# Shaping a minibinder for an FHA domain

A tryptophan, set in a proline-rich loop, is the landmark of this site on an FHA domain-containing protein from Actinomycetes.

Target sequence: MVEPVSGLDEDVEATRVTLAPAPVLHLAFNTQRTVTAPSRVIIGRDPRDLGGRHPVAVVSPGRQLSRTHAAIEVNDAGQILVTALDTPNGVELLTAPPQWLTPDTPTVIPDGTKLLLGDVECVVTLT

Starting binder, 64 residues: GILRIFLRELRIYRREPRTREEALEFSRRFRRELEEYYRREGDYEVYREIRSRYNRYFFRRYDF

Folding the sequences together gives this model.
Amino acid sequence: MVEPVSGLDEDVEATRVTLAPAPVLHLAFNTQRTVTAPSRVIIGRDPRDLGGRHPVAVVSPGRQLSRTHAAIEVNDAGQILVTALDTPNGVELLTAPPQWLTPDTPTVIPDGTKLLLGDVECVVTLT
Amino acid sequence: GILRIFLRELRIYRREPRTREEALEFSRRFRRELEEYYRREGDYEVYREIRSRYNRYFFRRYDF
Repeated sequence: MVEPVSGLDEDVEATRVTLAPAPVLHLAFNTQRTVTAPSRVIIGRDPRDLGGRHPVAVVSPGRQLSRTHAAIEVNDAGQILVTALDTPNGVELLTAPPQWLTPDTPTVIPDGTKLLLGDVECVVTLT
Repeated sequence: GILRIFLRELRIYRREPRTREEALEFSRRFRRELEEYYRREGDYEVYREIRSRYNRYFFRRYDF
């Protein structure tokens, strides 16, 4: 083990301080409290455990959100990716104009984008 | 109502989907046609109403 020389401790500490914390997703659904989650989630009424994804169970009063509906993750570049699963009601970006996501194709969305997931709206933010 | 009129205009509502796969194909066609309608007509309130009625109607028949 190589110990740093006393006069170089500041360089080592500066290097340690520059490590970025893990990203955190904030999912603000209009049907429940905001969910704070790790950077890989699977969203639905009763989401299937796909391994490595944190399940986010969502209240869907009209049951228009599928049991397993959409995945959200953050890539190494810090971008938010939404993958709409192939479901009857799909995933729509509530932008001007609105845009339906292509199923099974990850799509980069801006921080703060509002999604429509059947009868549920979700604002996605990243910290 | 307005959903049935819209579906008749699509000429794809001849037979209700009988399988999960048919339902998903119908849904993709519906979304394409609804986007085209909005691009052509520009009426967001009608677009939203048709979308809302479709989401409620179709999902209840094919529990996903």

All structures and binding outcomes here come from evaluating computer-generated interfaces, and none is measured.

The binder's helices 2 and 3 lie against target Trp100, Pro98 and Pro88, while its tail reaches target Arg67. Each design mutates the parent, meaning the best binder so far.

## Design 1: p.Leu24Met, p.Arg31Glu, p.Glu35Arg

Q: In helix 2, Leu24 rests on target Asp86, Thr87 and Pro88, while Arg31 and Glu35 hydrogen-bond to the backbones of target Pro88 and Trp100, respectively. Is the mutant a worse binder than the parent?

A: No, it is predicted to bind about the same, and the parent stays. Met24 keeps target Thr87 and Pro88, Glu31 only grazes the target, and Arg35 lies against Trp100. New contacts from binder Tyr38 and Tyr44 may offset the lost hydrogen bonds.

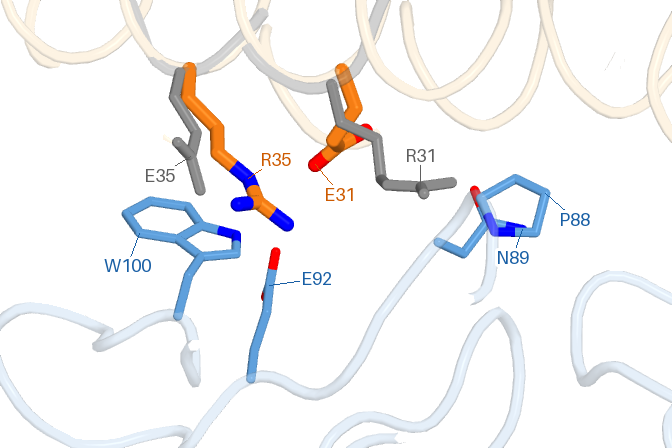
Mutations p.Arg31Glu and p.Glu35Arg near target Pro88 and Trp100, with the old binder laid onto the new pose, old side chains gray, new ones orange and target residues blue. Dashes in these pictures mark polar contacts in a single prediction; the description keeps to bonds found in a majority of the models.

## Design 2: p.Arg31Tyr, p.Tyr47Asn, p.Phe64Gln

Q: Arg31 touches target Pro88 and Trp100, Tyr47 in helix 3 hydrogen-bonds to target Glu92 and Trp100, and the tail's Phe64 meets target Arg67 and Pro88. Could you help me understand how these mutations affect recognition?

A: Predicted recognition suffers greatly. No reliable pose emerges, so the damage cannot be traced to one mutation.

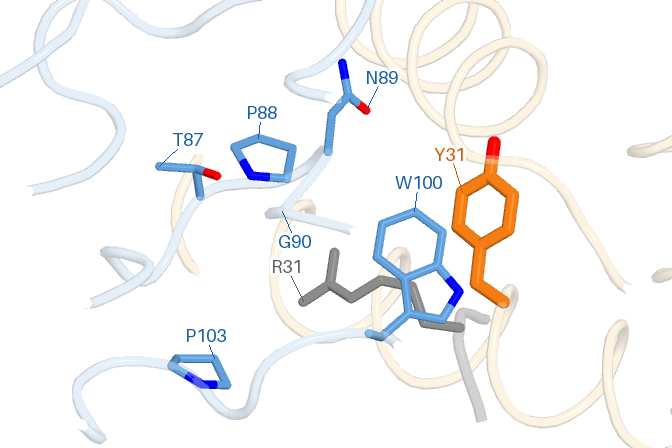
Mutation p.Arg31Tyr, laid onto the parent's pose, near target Pro88 and Trp100.

## Design 3: p.Leu24Asp, p.Glu35Lys

Q: Leu24 covers target Asp86 through Pro88, and Glu35 meets target Trp100. Briefly: these mutations and binding?

A: They severely impair predicted binding and leave the pose uncertain. Asp24 might repel target Asp86, though Lys35 could also contribute.

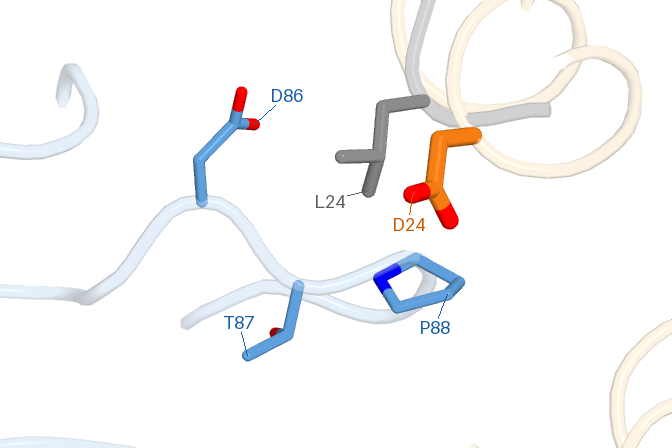
Mutation p.Leu24Asp with target Asp86, Thr87 and Pro88.

## Design 4: p.Leu24Gln

Q: Only Leu24, on that same target loop, changes here. What would you expect glutamine to do to binding strength, if anything?

A: Probably weaken it, according to the prediction, which finds no dependable pose. Glutamine is close to leucine in size but polar, suggesting that target Thr87 and Pro88 prefer a nonpolar neighbour.

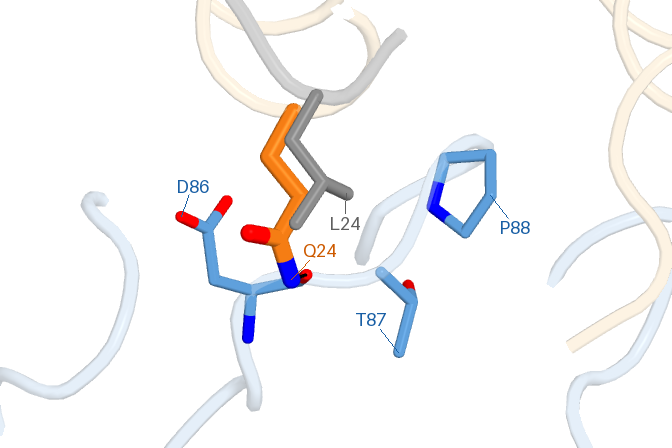
Mutation p.Leu24Gln with target Asp86, Thr87 and Pro88.

## Design 5: p.Leu24Arg, p.Phe64Leu

Q: Leu24 and Phe64 both lean on target Pro88. Is binding worse after these mutations?

A: Yes, it is predicted to be far worse, and the binder cannot be placed with confidence. Adding a charge and removing a ring may spoil the proline's nonpolar cover.

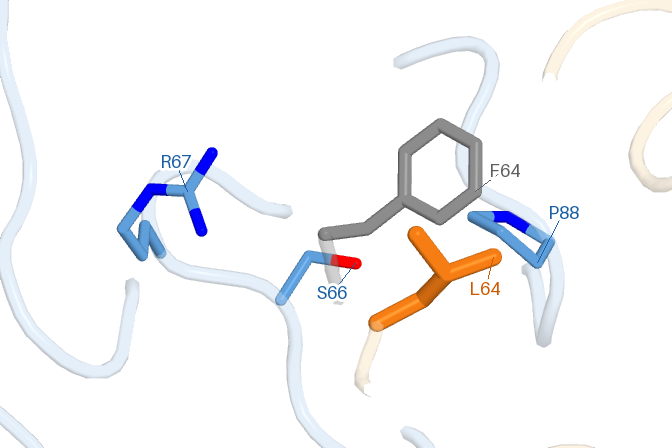
Mutation p.Phe64Leu with target Ser66, Arg67 and Pro88.

## Design 6: p.Glu35Leu, p.Tyr44Leu

Q: Glu35 hydrogen-bonds to the backbone of target Trp100, and Tyr44 in helix 3 brushes target Pro98. I wonder how two leucines affect recognition?

A: Predicted recognition improves greatly, and this becomes the parent. Leu35 gives up the hydrogen bond and settles on target Pro98, Leu44 has no lasting contact, and binder Phe64 gains a backbone hydrogen bond to target Arg45. Leucine plausibly suits the nonpolar proline ring, but neither mutation can take sole credit.

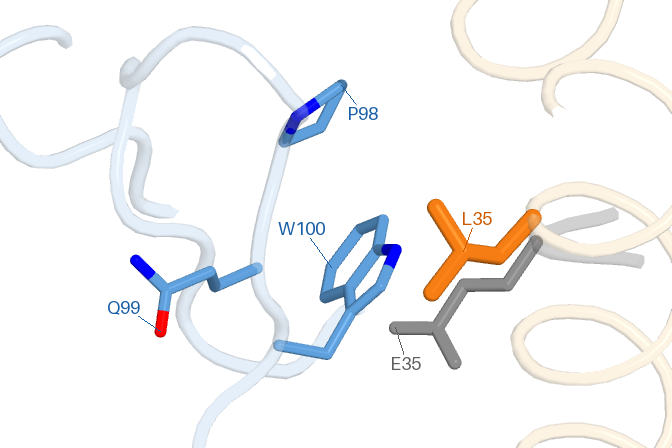
Mutation p.Glu35Leu with target Pro98, Gln99 and Trp100.

## Design 7: p.Leu24Asn, p.Asn55Ser

Q: Leu24 spans target Asp86 through Pro88, and the backbone of Asn55 in helix 3 hydrogen-bonds to target Asn89. In short: these mutations and binding?

A: They impair predicted binding. Asn24 bonds to the backbone of target Asp86 but leaves Pro88, while Ser55 only skims target Gln64 and Asn89. The new bond apparently cannot repay these losses.

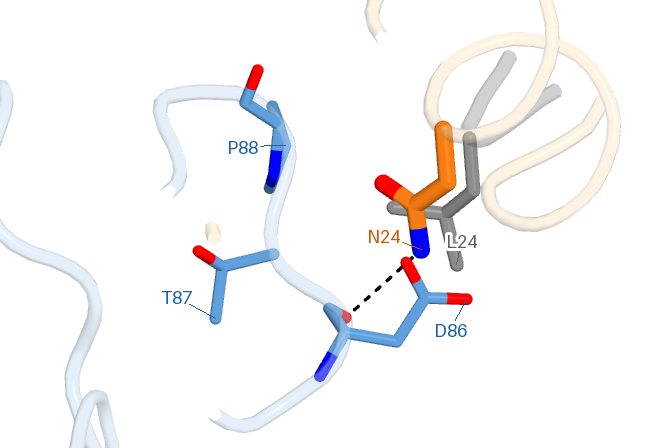
Mutation p.Leu24Asn with target Asp86, Thr87 and Pro88.

## Design 8: p.Arg31Gln, p.Phe59Trp

Q: Arg31 bonds to the target backbone at Thr87 and Pro88, and Phe59 in helix 3 lies on target Arg63 and Gln64. What would you expect these mutations to do to binding strength?

A: They are expected to weaken it greatly, with no trustworthy pose. Glutamine may be too short or tryptophan too bulky, but neither is tested alone.

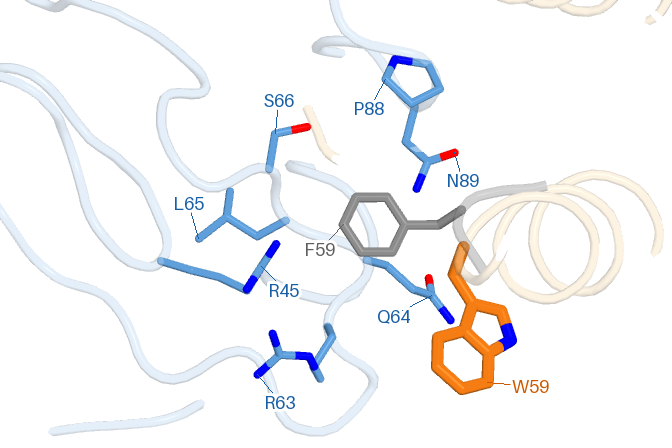
Mutation p.Phe59Trp, laid onto the parent's pose, near target Arg63 and Gln64.

## Design 9: p.Tyr47Phe

Q: Tyr47 touches target Pro98, and its hydroxyl bonds to target Glu92 and Trp100. Is the binder worse without that hydroxyl?

A: No, it is predicted to bind better and becomes the parent. Phe47 nestles against target Pro98 and Trp100, binder Tyr38 reaches target Pro97, and binder Asn55 bonds to the backbone of target Gly118. Nonpolar packing seems worth more here than the hydroxyl's bonds, which must compete with water.

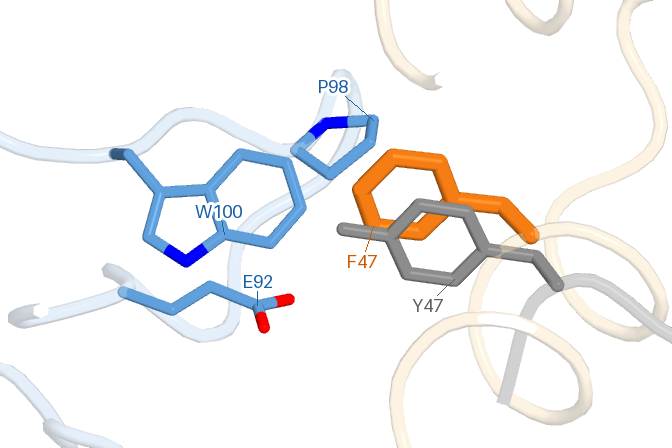
Mutation p.Tyr47Phe with target Glu92, Pro98 and Trp100.

## Design 10: p.Leu44Gln

Q: In this parent, Leu44 rests on target Pro98. Could you explain the effect of glutamine on recognition?

A: Modelled recognition suffers badly. Gln44 makes no stable contact, and binder Asn55 loses its bond to target Gly118. Leucine probably helps enclose the proline in a way that a polar amide cannot.

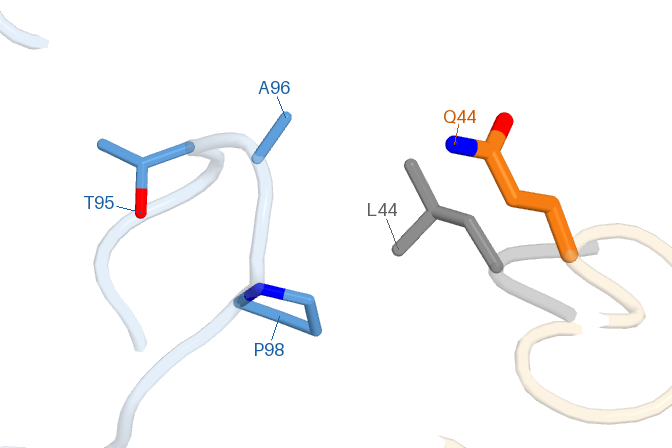
Mutation p.Leu44Gln with target Thr95, Ala96 and Pro98.

## Design 11: p.Tyr54Val, p.Asn55Leu

Q: In helix 3, Tyr54 grazes target Pro88 and Asn89, while Asn55 bonds to target Asn89 and Gly118. Briefly: this pair and binding?

A: It sharply impairs predicted binding. Val54 has no regular partner, and Leu55 touches target Asn89 with neither hydrogen bond. This spot may need a polar side chain, although valine, a poor helix former, could share the blame.

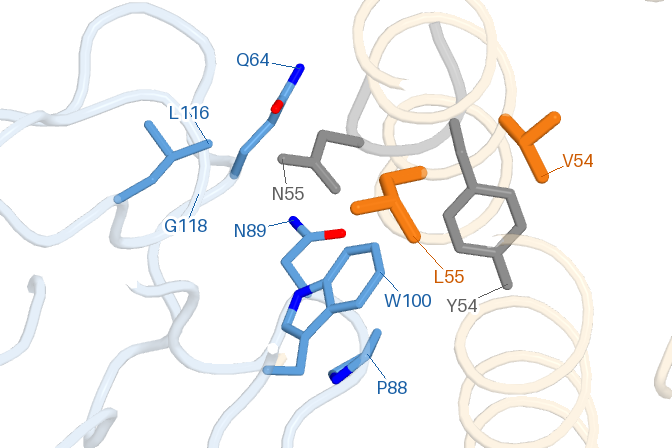
Mutations p.Asn55Leu and p.Tyr54Val with target Pro88, Asn89 and Gly118.

## Design 12: p.Phe47Met

Q: Phe47 sits against target Pro98 and Trp100. What, if anything, would you expect methionine to do to binding strength?

A: Weaken it, the prediction says. Met47 keeps both partners and binder Arg48 gains a salt bridge to target Glu92, but binder Arg31 and Asn55 lose bonds to the target backbone. A rigid ring may seat the helix better than a flexible chain.

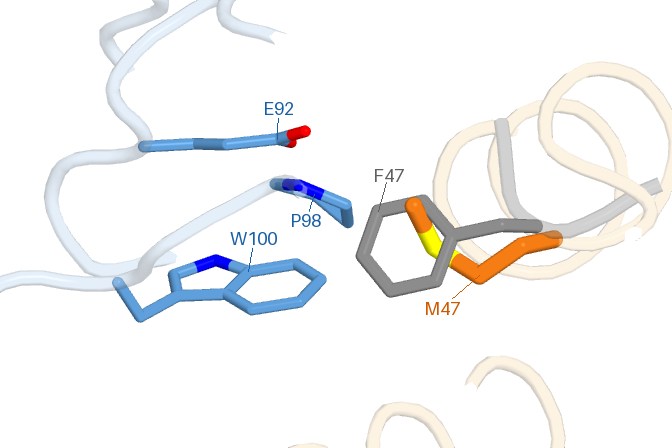
Mutation p.Phe47Met with target Glu92, Pro98 and Trp100.

## Design 13: p.Tyr37Met, p.Tyr54Met, p.Phe59Ala

Q: Tyr37 in helix 2 has no lasting contact, Tyr54 skims target Pro88 and Asn89, and Phe59 covers those residues plus target Arg63, Gln64 and Ser66. Does the mutant bind worse than the parent?

A: No, it is predicted to bind better, and all three mutations carry forward. Met37 stays off the target, Met54 brushes target Asn89, and Ala59 keeps only target Gln64. Binder Phe58 now meets target Pro88, perhaps because its neighbours are smaller, but the contacts do not clearly explain the gain.

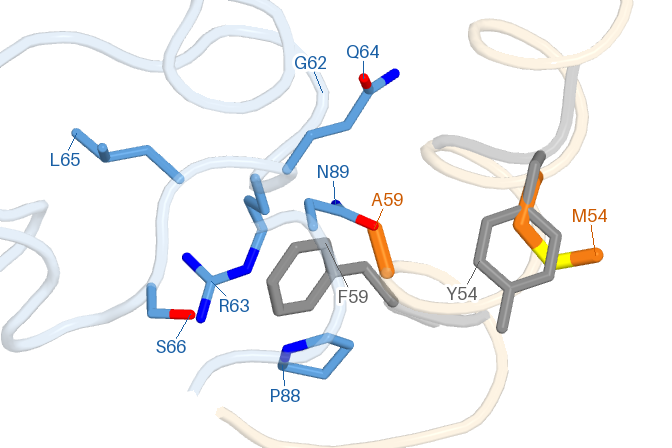
Mutations p.Phe59Ala and p.Tyr54Met with target Gln64, Pro88 and Asn89.

## Design 14: p.Ser52Asp

Q: Ser52 in helix 3 has no consistent target partner. Can you help me see how aspartate affects recognition?

A: Predicted recognition looks essentially the same, so the parent stays. Asp52 also remains clear of the target, which probably explains the indifference.

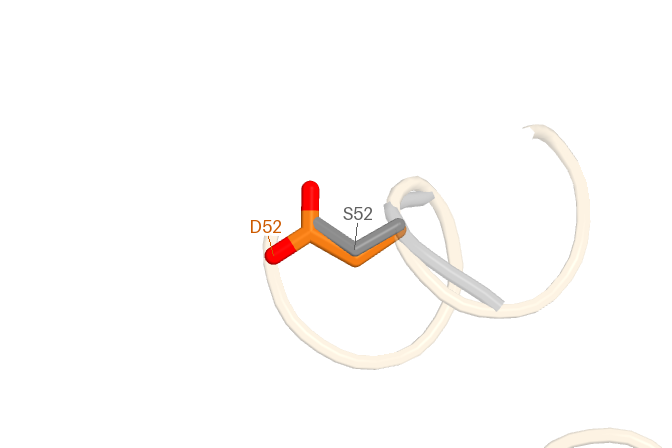
Mutation p.Ser52Asp, with no target residue close enough to draw.

## Design 15: p.Arg28His, p.Arg31Tyr, p.Leu35Trp

Q: Along helix 2, Arg28 forms a salt bridge with target Asp86, Arg31 bonds to target Pro88, and Leu35 touches target Pro98 and Trp100. In brief: three ring side chains and binding?

A: They impair predicted binding. His28 meets target Pro103, Tyr31 bonds to target Asn89, and Trp35 lies on target Pro98 and Gln99. Binder Arg20 takes over the salt bridge, but binder Tyr38 and Phe47 lose proline contacts, so the added bulk may disturb nearby packing.

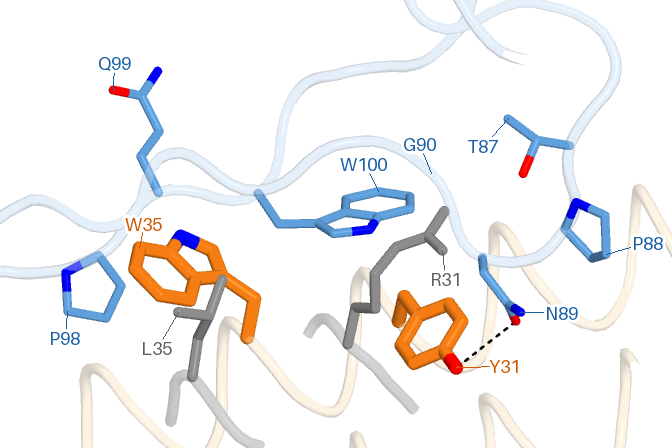
Mutations p.Arg31Tyr and p.Leu35Trp with target Asn89, Pro98 and Trp100.

## Design 16: p.Glu16Ser, p.Leu35Gln, p.Met54Arg

Q: Glu16 lies in a loop off the interface, Leu35 contacts target Pro98 and Trp100, and Met54 grazes target Asn89. What would you expect to happen to binding strength?

A: It is expected to fall steeply, although Gln35 hydrogen-bonds to the backbone of target Pro98, and Arg54 to target Pro88 and Asn89. Ser16 stays uninvolved. Losing leucine's nonpolar packing may outweigh the new bonds, though that change is not isolated.

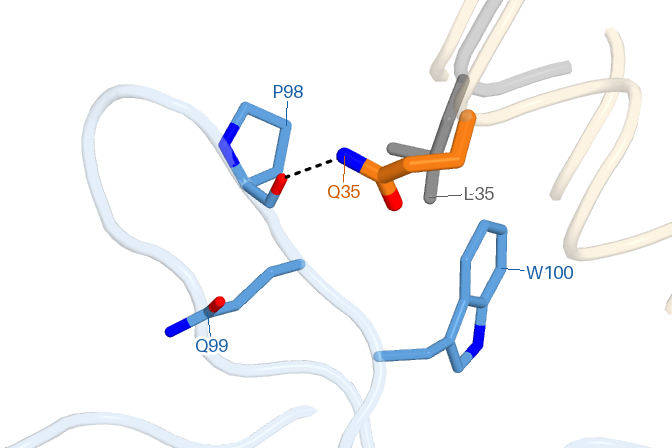
Mutation p.Leu35Gln with target Pro98, Gln99 and Trp100.

## Design 17: p.Arg31Val, p.Phe47Met, p.Arg51Lys

Q: All three original residues touch target Trp100, and Arg51 in helix 3 also meets target Leu116 and pairs with target Glu92. Is the binder worse after these mutations?

A: Yes, it is predicted to bind far worse. The pose shifts, and although all three still touch Trp100, Val31 lacks the bond to target Pro88 and Lys51 trades the salt bridge for a bond to the backbone of target Asn89. These losses probably add to the cost of Met47 seen in design 12.

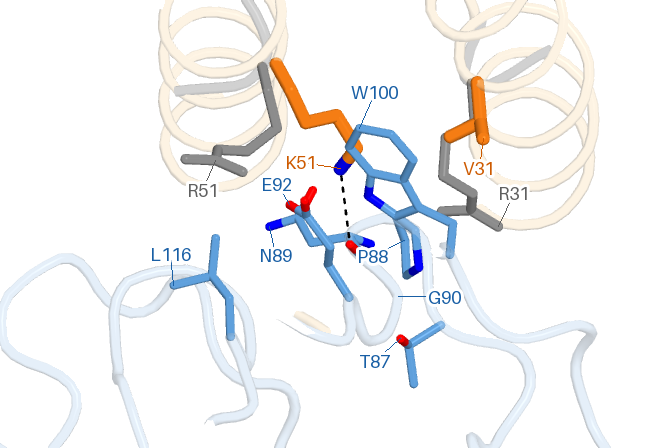
Mutations p.Arg51Lys and p.Arg31Val with target Pro88, Asn89, Glu92 and Trp100.

## What this target wants

The best binder overall is design 13, predicted to bind far better than the start, with a confidently modelled interface. It carries p.Glu35Leu, p.Tyr37Met, p.Tyr44Leu, p.Tyr47Phe, p.Tyr54Met and p.Phe59Ala.

Final sequence: GILRIFLRELRIYRREPRTREEALEFSRRFRRELLEMYRREGDLEVFREIRSRMNRYFARRYDF

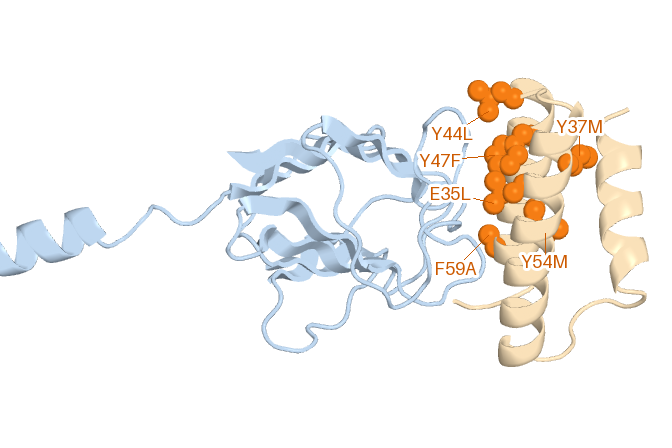
The whole final complex, with the target pale blue, the binder pale orange and side chains that differ from the start as orange spheres.

The predictions favor nonpolar cover around target Pro98 and Trp100, supplied by binder Leu35, Leu44 and Phe47 alongside Tyr38. Single mutations support leucine over glutamine at 44, and phenylalanine over tyrosine or methionine at 47. Target Pro88 likewise seems to want a nonpolar side chain at binder position 24, with Phe58 and Phe64 beside it.

The favored design also keeps salt bridges from binder Arg28, Arg51 and Asp63 to target Asp86, Glu92 and Arg67, respectively, and hydrogen bonds from binder Ser27, Arg31 and Asn55 to the target's Pro88–Asn89 loop. Their individual worth is untested, and one design tolerates losing Arg31. Binder position 59 can be as small as alanine.

The predictions argue against polar replacements for the leucines at 24 and 44, and probably 35, and against giving up nonpolar packing on the target's prolines for an extra hydrogen bond.